# Antibody Fv substitutions against a Xanthomonadales HPF/RaiA protein

Target, an HPF/RaiA family ribosome-associated protein from Xanthomonadales: MHVGIVGRGIALTQAINAYVQRKIAGALARHRNVLESVRMRLGDLNGPKGGRDKHCVLEVRARSLRPIVVREQHADLYAAIDRAAVRMDASLTRQRERRRSLRLRSIGVGRAD

Starting antibody Fv: VH: QVQLQESGAELVRPGASVKLSCKASGYTSTNYIDNWVKQRPGQGLEWIGNILTLFNVLNYNQKFKDKATLTVDKSSNTAYIQLSSPTSEDSAVYYCTRLTFLGDYWGQGTTLTVSA VL: DIQLTQSPALMSASPGEKVTMTCSASSSIRGLYWYQQKPRSSPKPWIYLGKSRESGVPARFSGSGSGTSYSLTISSMEAEDAATYYCQQAGGNPGTFGGGTKLELK

The site centres on the target helix running from Gln14 to Arg32. On one side lie Met1 and the strand residues Val3, Ile5 and Val38, which face the heavy chain. On the other, the light chain meets target Tyr19, Arg22, Lys23, Asp76 and Tyr78.

Antibody residues are marked heavy or light, and numbering is sequential along each chain rather than by an antibody scheme. All structures and binding changes here are computed predictions, not experimental observations.

Step 1. Light p.Tyr48Lys + p.Gly91Asp is expected to reduce affinity greatly, and the parent sequence stands. Light Tyr48, in the framework, rests against target Arg22 and Gly26, while light Gly91 in CDR-L3 grazes target Ala15. The variant cannot be placed reliably. Lysine beside an arginine may be repelled, but this step cannot separate the two substitutions.

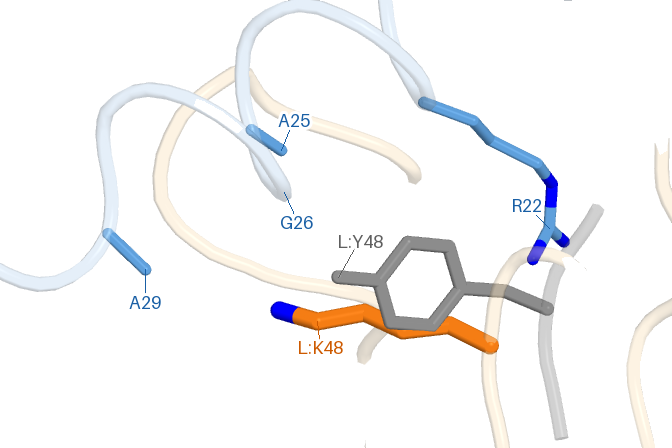
Light p.Tyr48Lys, with the old side chain gray, the new one orange, and target Arg22, Ala25, Gly26 and Ala29 blue. Throughout, dashed lines are the polar contacts of just the one model drawn; only those that persist from model to model count as bonds in the text.

Step 2. Light p.Gly91Asp alone leaves predicted affinity about the same and is not kept. Like glycine, the aspartate only brushes target Ala15, although heavy Thr30 loses a backbone hydrogen bond to target Met1 and heavy Asn31 leaves target Val3. By inference, light Lys48 is the main liability in step 1.

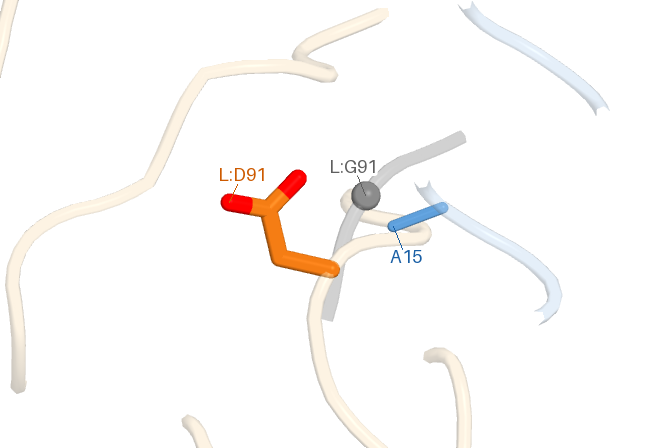
Light p.Gly91Asp beside target Ala15.

Step 3. Heavy p.Ser29Asp gives a large predicted loss and is dropped. This CDR-H1 serine makes only marginal contact with target Met1 and Val3, and the variant has no dependable structure. A charge so close to nonpolar side chains may be costly to desolvate.

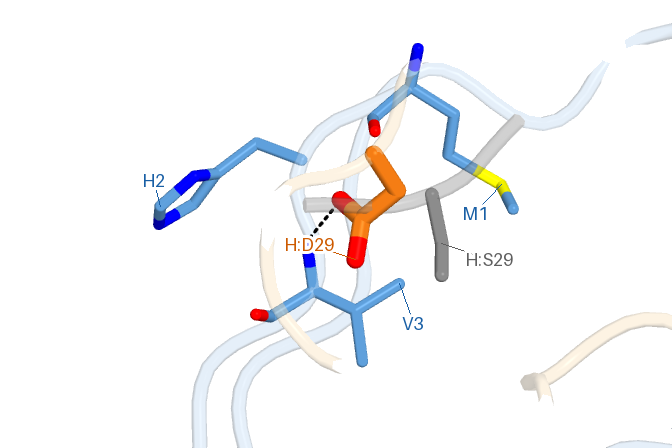
Heavy p.Ser29Asp near target Met1, His2 and Val3.

Step 4. With heavy p.Asn59Ser, predicted binding is weaker, so asparagine stays. Its amide, in CDR-H2, forms a hydrogen bond with target Gln14. Serine may be too short to span that gap, though the modelled complex is too uncertain to confirm this.

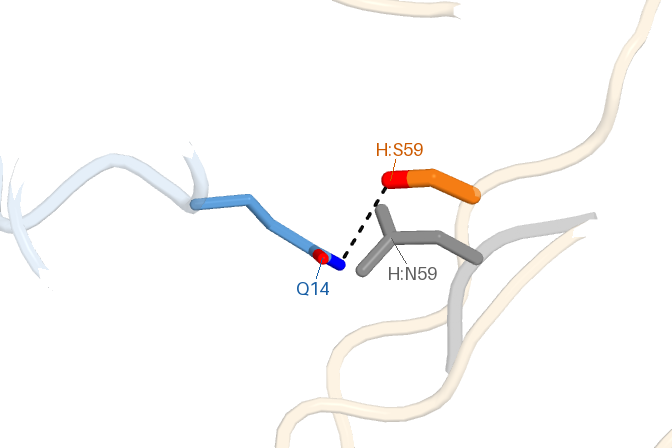
Heavy p.Asn59Ser with target Gln14.

Step 5. For heavy p.Gly103Ser + light p.Tyr48Trp, predicted affinity decreases sharply, and neither is retained. Heavy Gly103 in CDR-H3 skims target Arg22 and Ala25, and light Tyr48 lies against the same arginine. Both substitutions add bulk and could crowd the helix, but no reliable arrangement emerges and neither can be blamed individually.

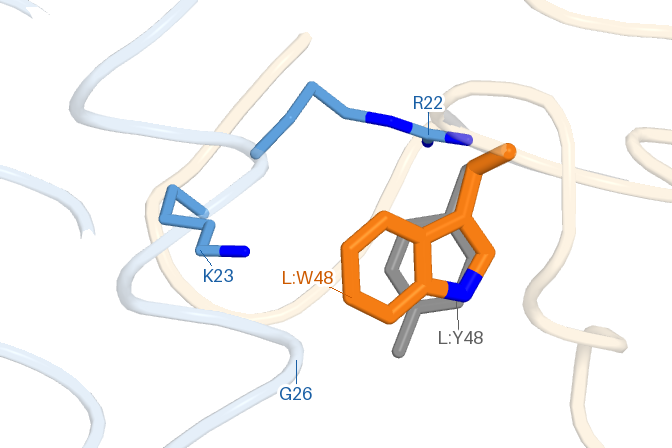
Light p.Tyr48Trp with target Arg22, Lys23 and Gly26.

Step 6. Light p.Gly31Val + p.Leu49Phe is expected to enhance affinity, and both enter the parent sequence. In CDR-L1, valine reaches target Tyr19, where glycine has no lasting contact. In CDR-L2, phenylalanine keeps leucine's target partners, Tyr19, Arg22 and Lys23. The pair plausibly covers the tyrosine ring more fully, though their separate shares are unknown. Elsewhere, heavy Asp104 gains a salt bridge with target Arg22, heavy Tyr27 hydrogen-bonds to the target Met1 backbone, and heavy Phe101 reaches target Ile5.

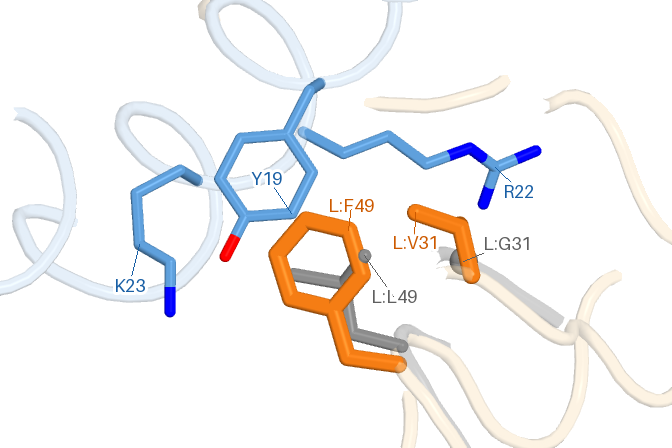
Light p.Gly31Val + p.Leu49Phe with target Tyr19, Arg22 and Lys23.

Step 7. Heavy p.Phe101Leu brings a predicted loss and is set aside. The CDR-H3 phenylalanine sits between helix and strands, against target Val3, Ile5, Val20, Gln21, Ile24 and Val38. Leucine keeps the backbone hydrogen bond to target Gln21 and picks up Met1, but gives up Ile5 and Val20. The smaller side chain probably fills this hydrophobic pocket less well.

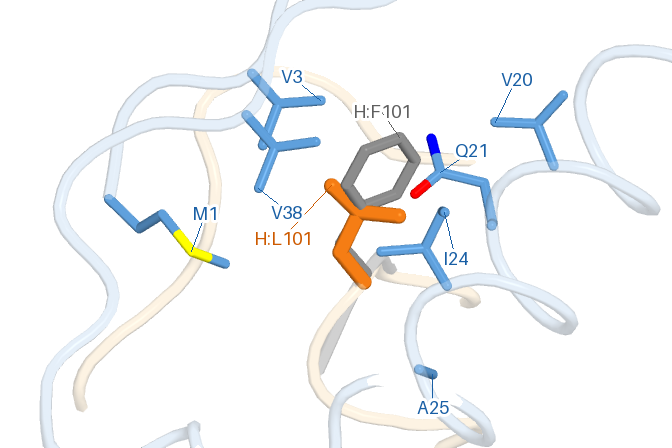
Heavy p.Phe101Leu among target Met1, Val3, Val20, Gln21, Ile24 and Val38.

Step 8. With heavy p.Leu102Trp, predicted affinity increases, making this the parent sequence. Leucine at this CDR-H3 position touches target Met1 and Arg32. Tryptophan holds both and extends to Ala25, Ala29 and Leu35, suggesting that its broad indole suits this largely nonpolar patch. Neighbouring heavy Phe101 gains target Met1 and Ala25, and heavy Asn31 gains a hydrogen bond to target Asn17, while some CDR-H1 and CDR-H2 packing is lost.

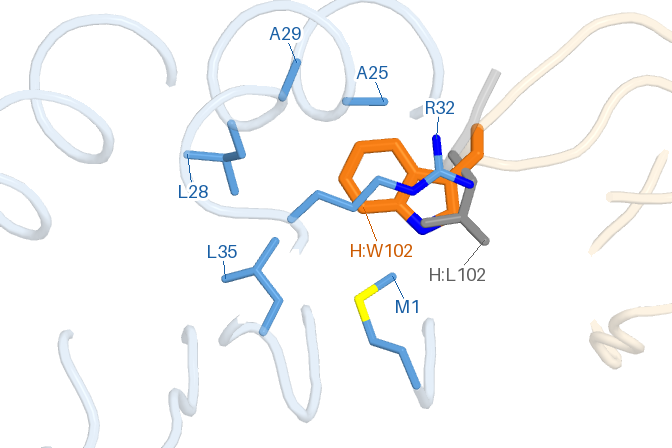
Heavy p.Leu102Trp with target Met1, Ala25, Leu28, Ala29, Arg32 and Leu35.

Step 9. Predicted binding is much weaker with heavy p.Trp102Phe, and tryptophan remains. The variant yields no trustworthy placement, so its contacts are unknown. A single ring may be unable to stretch from target Met1 to Ala29 and Leu35 as the indole does.

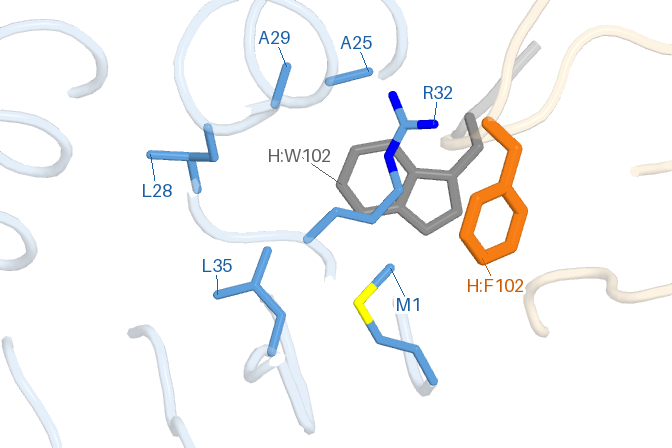
Heavy p.Trp102Phe near target Met1, Ala25, Ala29, Arg32 and Leu35.

Step 10. Heavy p.Leu52Ile is expected to reduce affinity and is not carried forward. Both isomers lie against target Gln14 from CDR-H2, so the contacts do not explain the difference. Isoleucine branches closer to the backbone, which might suit the loop less well.

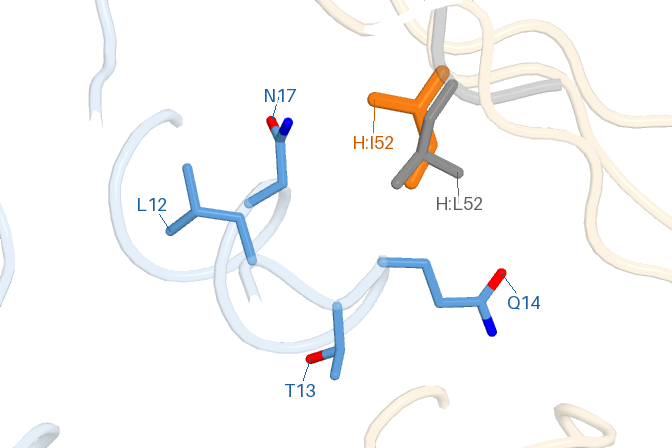
Heavy p.Leu52Ile beside target Leu12, Thr13, Gln14 and Asn17.

Step 11. Heavy p.Phe101Leu, now alongside heavy Trp102, produces a large predicted loss, leaving the parent sequence unchanged. Leucine retains target Met1, Gln21 and Ile24 but no longer reaches Val3, Ala25, Val38 or Met40. Heavy Trp102 also loses target Ala29, and heavy Tyr27 its hydrogen bond to target Met1. An underfilled pocket again seems likely, here with effects on the neighbours.

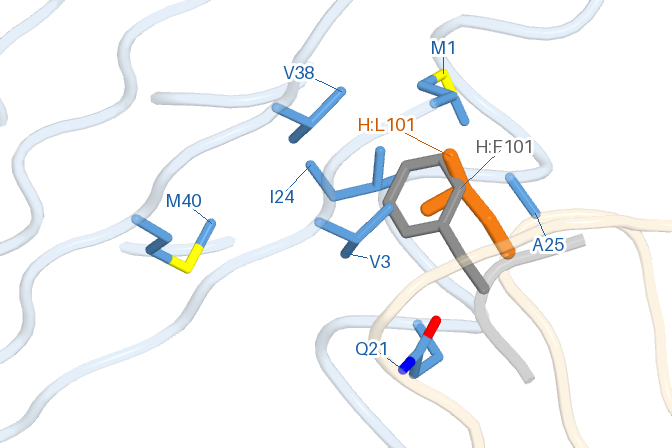
Heavy p.Phe101Leu with target Met1, Val3, Gln21, Ile24, Ala25, Val38 and Met40.

Step 12. For heavy p.Leu52Phe + p.Phe101Tyr, predicted affinity decreases greatly, and the pair is discarded. Heavy Phe52 adds target Ala18 to its Gln14 contact, but heavy Asn50 loses its hydrogen bond to that glutamine. Heavy Tyr101 keeps only target Val3, Gln21 and Ile24, without the backbone hydrogen bond, and heavy Trp102 leaves target Ala25 and Ala29. A hydroxyl may fit poorly in the nonpolar pocket, although either substitution could be responsible.

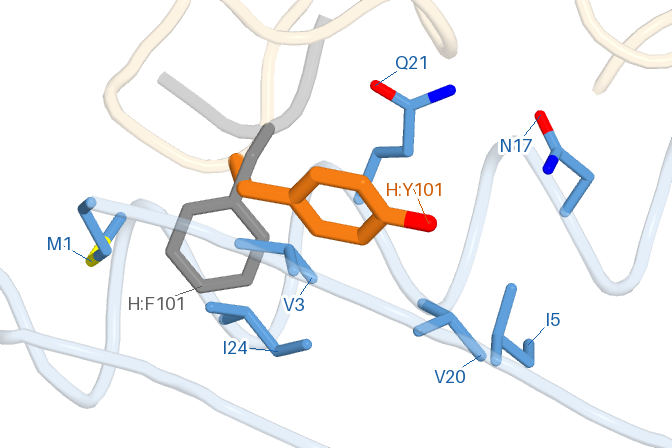
Heavy p.Phe101Tyr among target Met1, Val3, Ile5, Val20, Gln21 and Ile24.

Step 13. Heavy p.Thr100Glu gives a predicted gain and joins the parent sequence. The CDR-H3 threonine just brushes target Gln21, and glutamate lightly touches Arg22 as well. A negative charge near that arginine may help, but no salt bridge appears, so the direct contacts explain little. Meanwhile heavy Asn31 regains target Val3, heavy Phe55 reaches target Ile5, and heavy Phe101 loses target Met40.

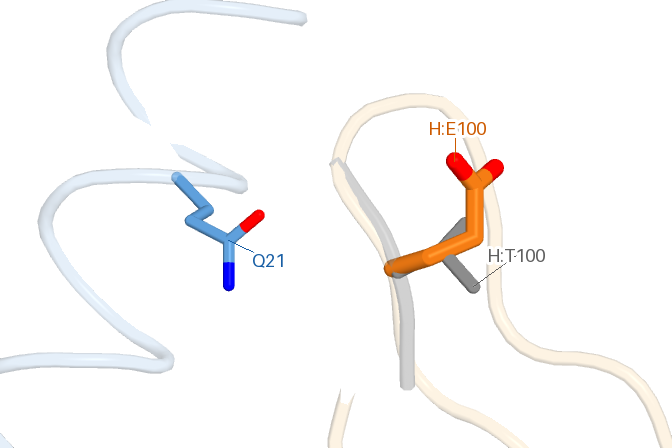
Heavy p.Thr100Glu beside target Gln21.

Step 14. Heavy p.Trp102Phe, repeated with heavy Glu100 present, is expected to reduce affinity markedly and is not kept. Phenylalanine holds target Met1, Ala25, Arg32 and Leu35 but misses Ala29, and heavy Phe101 loses its backbone hydrogen bond to target Gln21. The indole's shape may help seat the whole loop. Size alone seems insufficient as an explanation, since the smaller leucine trails tryptophan by less in step 8.

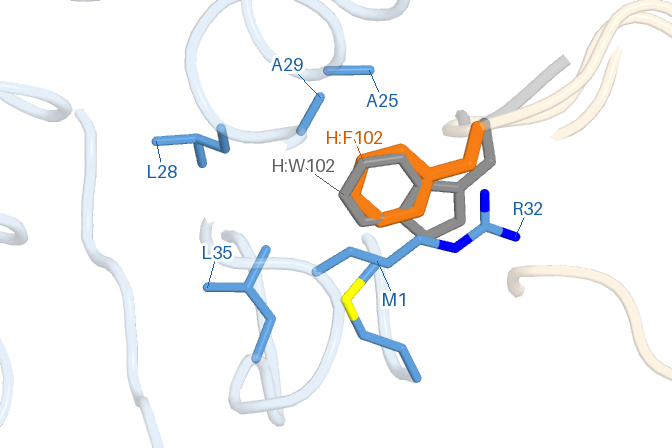
Heavy p.Trp102Phe with target Met1, Ala25, Leu28, Ala29, Arg32 and Leu35.

Step 15. Predicted binding is essentially unchanged by heavy p.Phe55Asn, and the parent sequence stands. The CDR-H2 ring rests on target Ile5 and Leu12, whereas asparagine scarcely reaches Leu12. This packing apparently adds little net benefit.

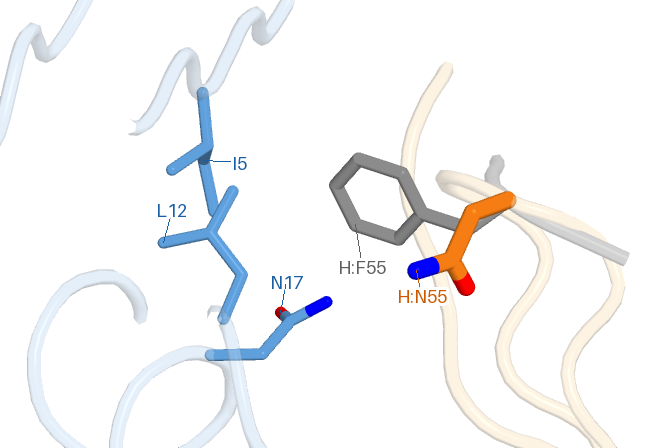
Heavy p.Phe55Asn near target Ile5, Leu12 and Asn17.

Step 16. Light p.Gly95Trp makes no clear difference to predicted affinity and is not adopted. The CDR-L3 glycine has no persistent target contact. Tryptophan meets target Gln14 and Ala18, and heavy Asn59 also settles against that glutamine. The cost of accommodating a bulky residue may offset the added contact.

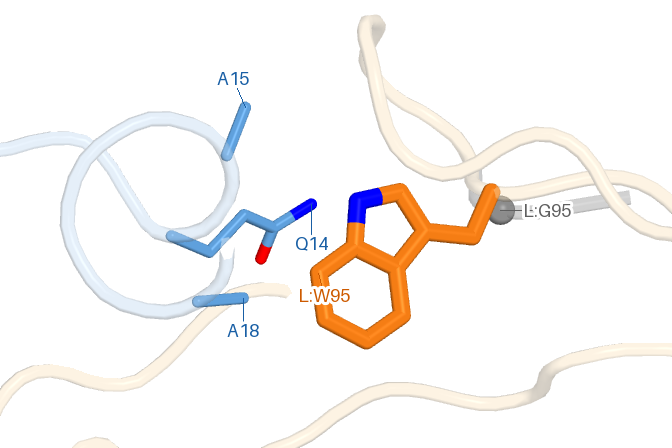
Light p.Gly95Trp with target Gln14, Ala15 and Ala18.

The best design overall carries heavy p.Thr100Glu + p.Leu102Trp and light p.Gly31Val + p.Leu49Phe. Its predicted binding is much stronger than that of the starting Fv, and its interface is modelled with confidence.

Final Fv: VH: QVQLQESGAELVRPGASVKLSCKASGYTSTNYIDNWVKQRPGQGLEWIGNILTLFNVLNYNQKFKDKATLTVDKSSNTAYIQLSSPTSEDSAVYYCTRLEFWGDYWGQGTTLTVSA VL: DIQLTQSPALMSASPGEKVTMTCSASSSIRVLYWYQQKPRSSPKPWIYFGKSRESGVPARFSGSGSGTSYSLTISSMEAEDAATYYCQQAGGNPGTFGGGTKLELK

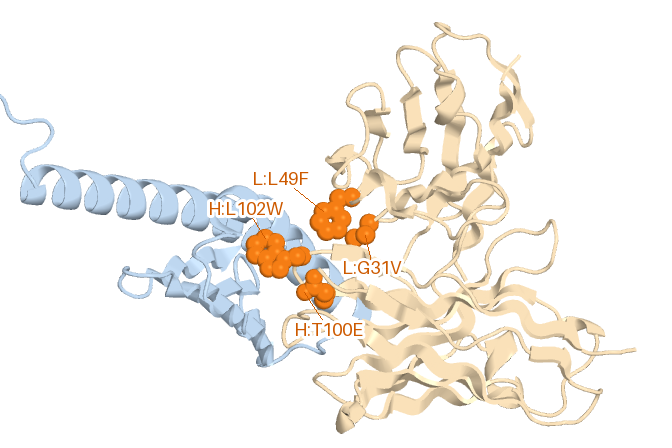
The whole final complex, with the target pale blue, the antibody pale orange, and side chains that differ from the start as orange spheres.

The predictions favor a binder anchored by two adjacent aromatic residues in CDR-H3. Heavy position 101 prefers phenylalanine, in the pocket lined by target Val3, Ile24 and Val38. Heavy position 102 prefers tryptophan, across target Met1, Ala25, Ala29, Arg32 and Leu35. Light Val31 and Phe49 are favored as a nonpolar pair around target Tyr19. Target Arg22 appears to suit aromatic and acidic neighbours: light Tyr48 against it, light Glu54 in a salt bridge, and heavy Glu100 nearby. Near target Gln14, heavy Leu52 and Asn59 are best retained.

The predictions argue against leucine at heavy 101, phenylalanine at heavy 102, aspartate at heavy 29 and probably lysine at light 48. Heavy Phe52, Tyr101 and Ser103 and light Trp48 are suspect, though each appears only in a pair. Heavy 55, light 91 and light 95 tolerate the substitutions tried, so gaining or losing contact there need not change predicted affinity.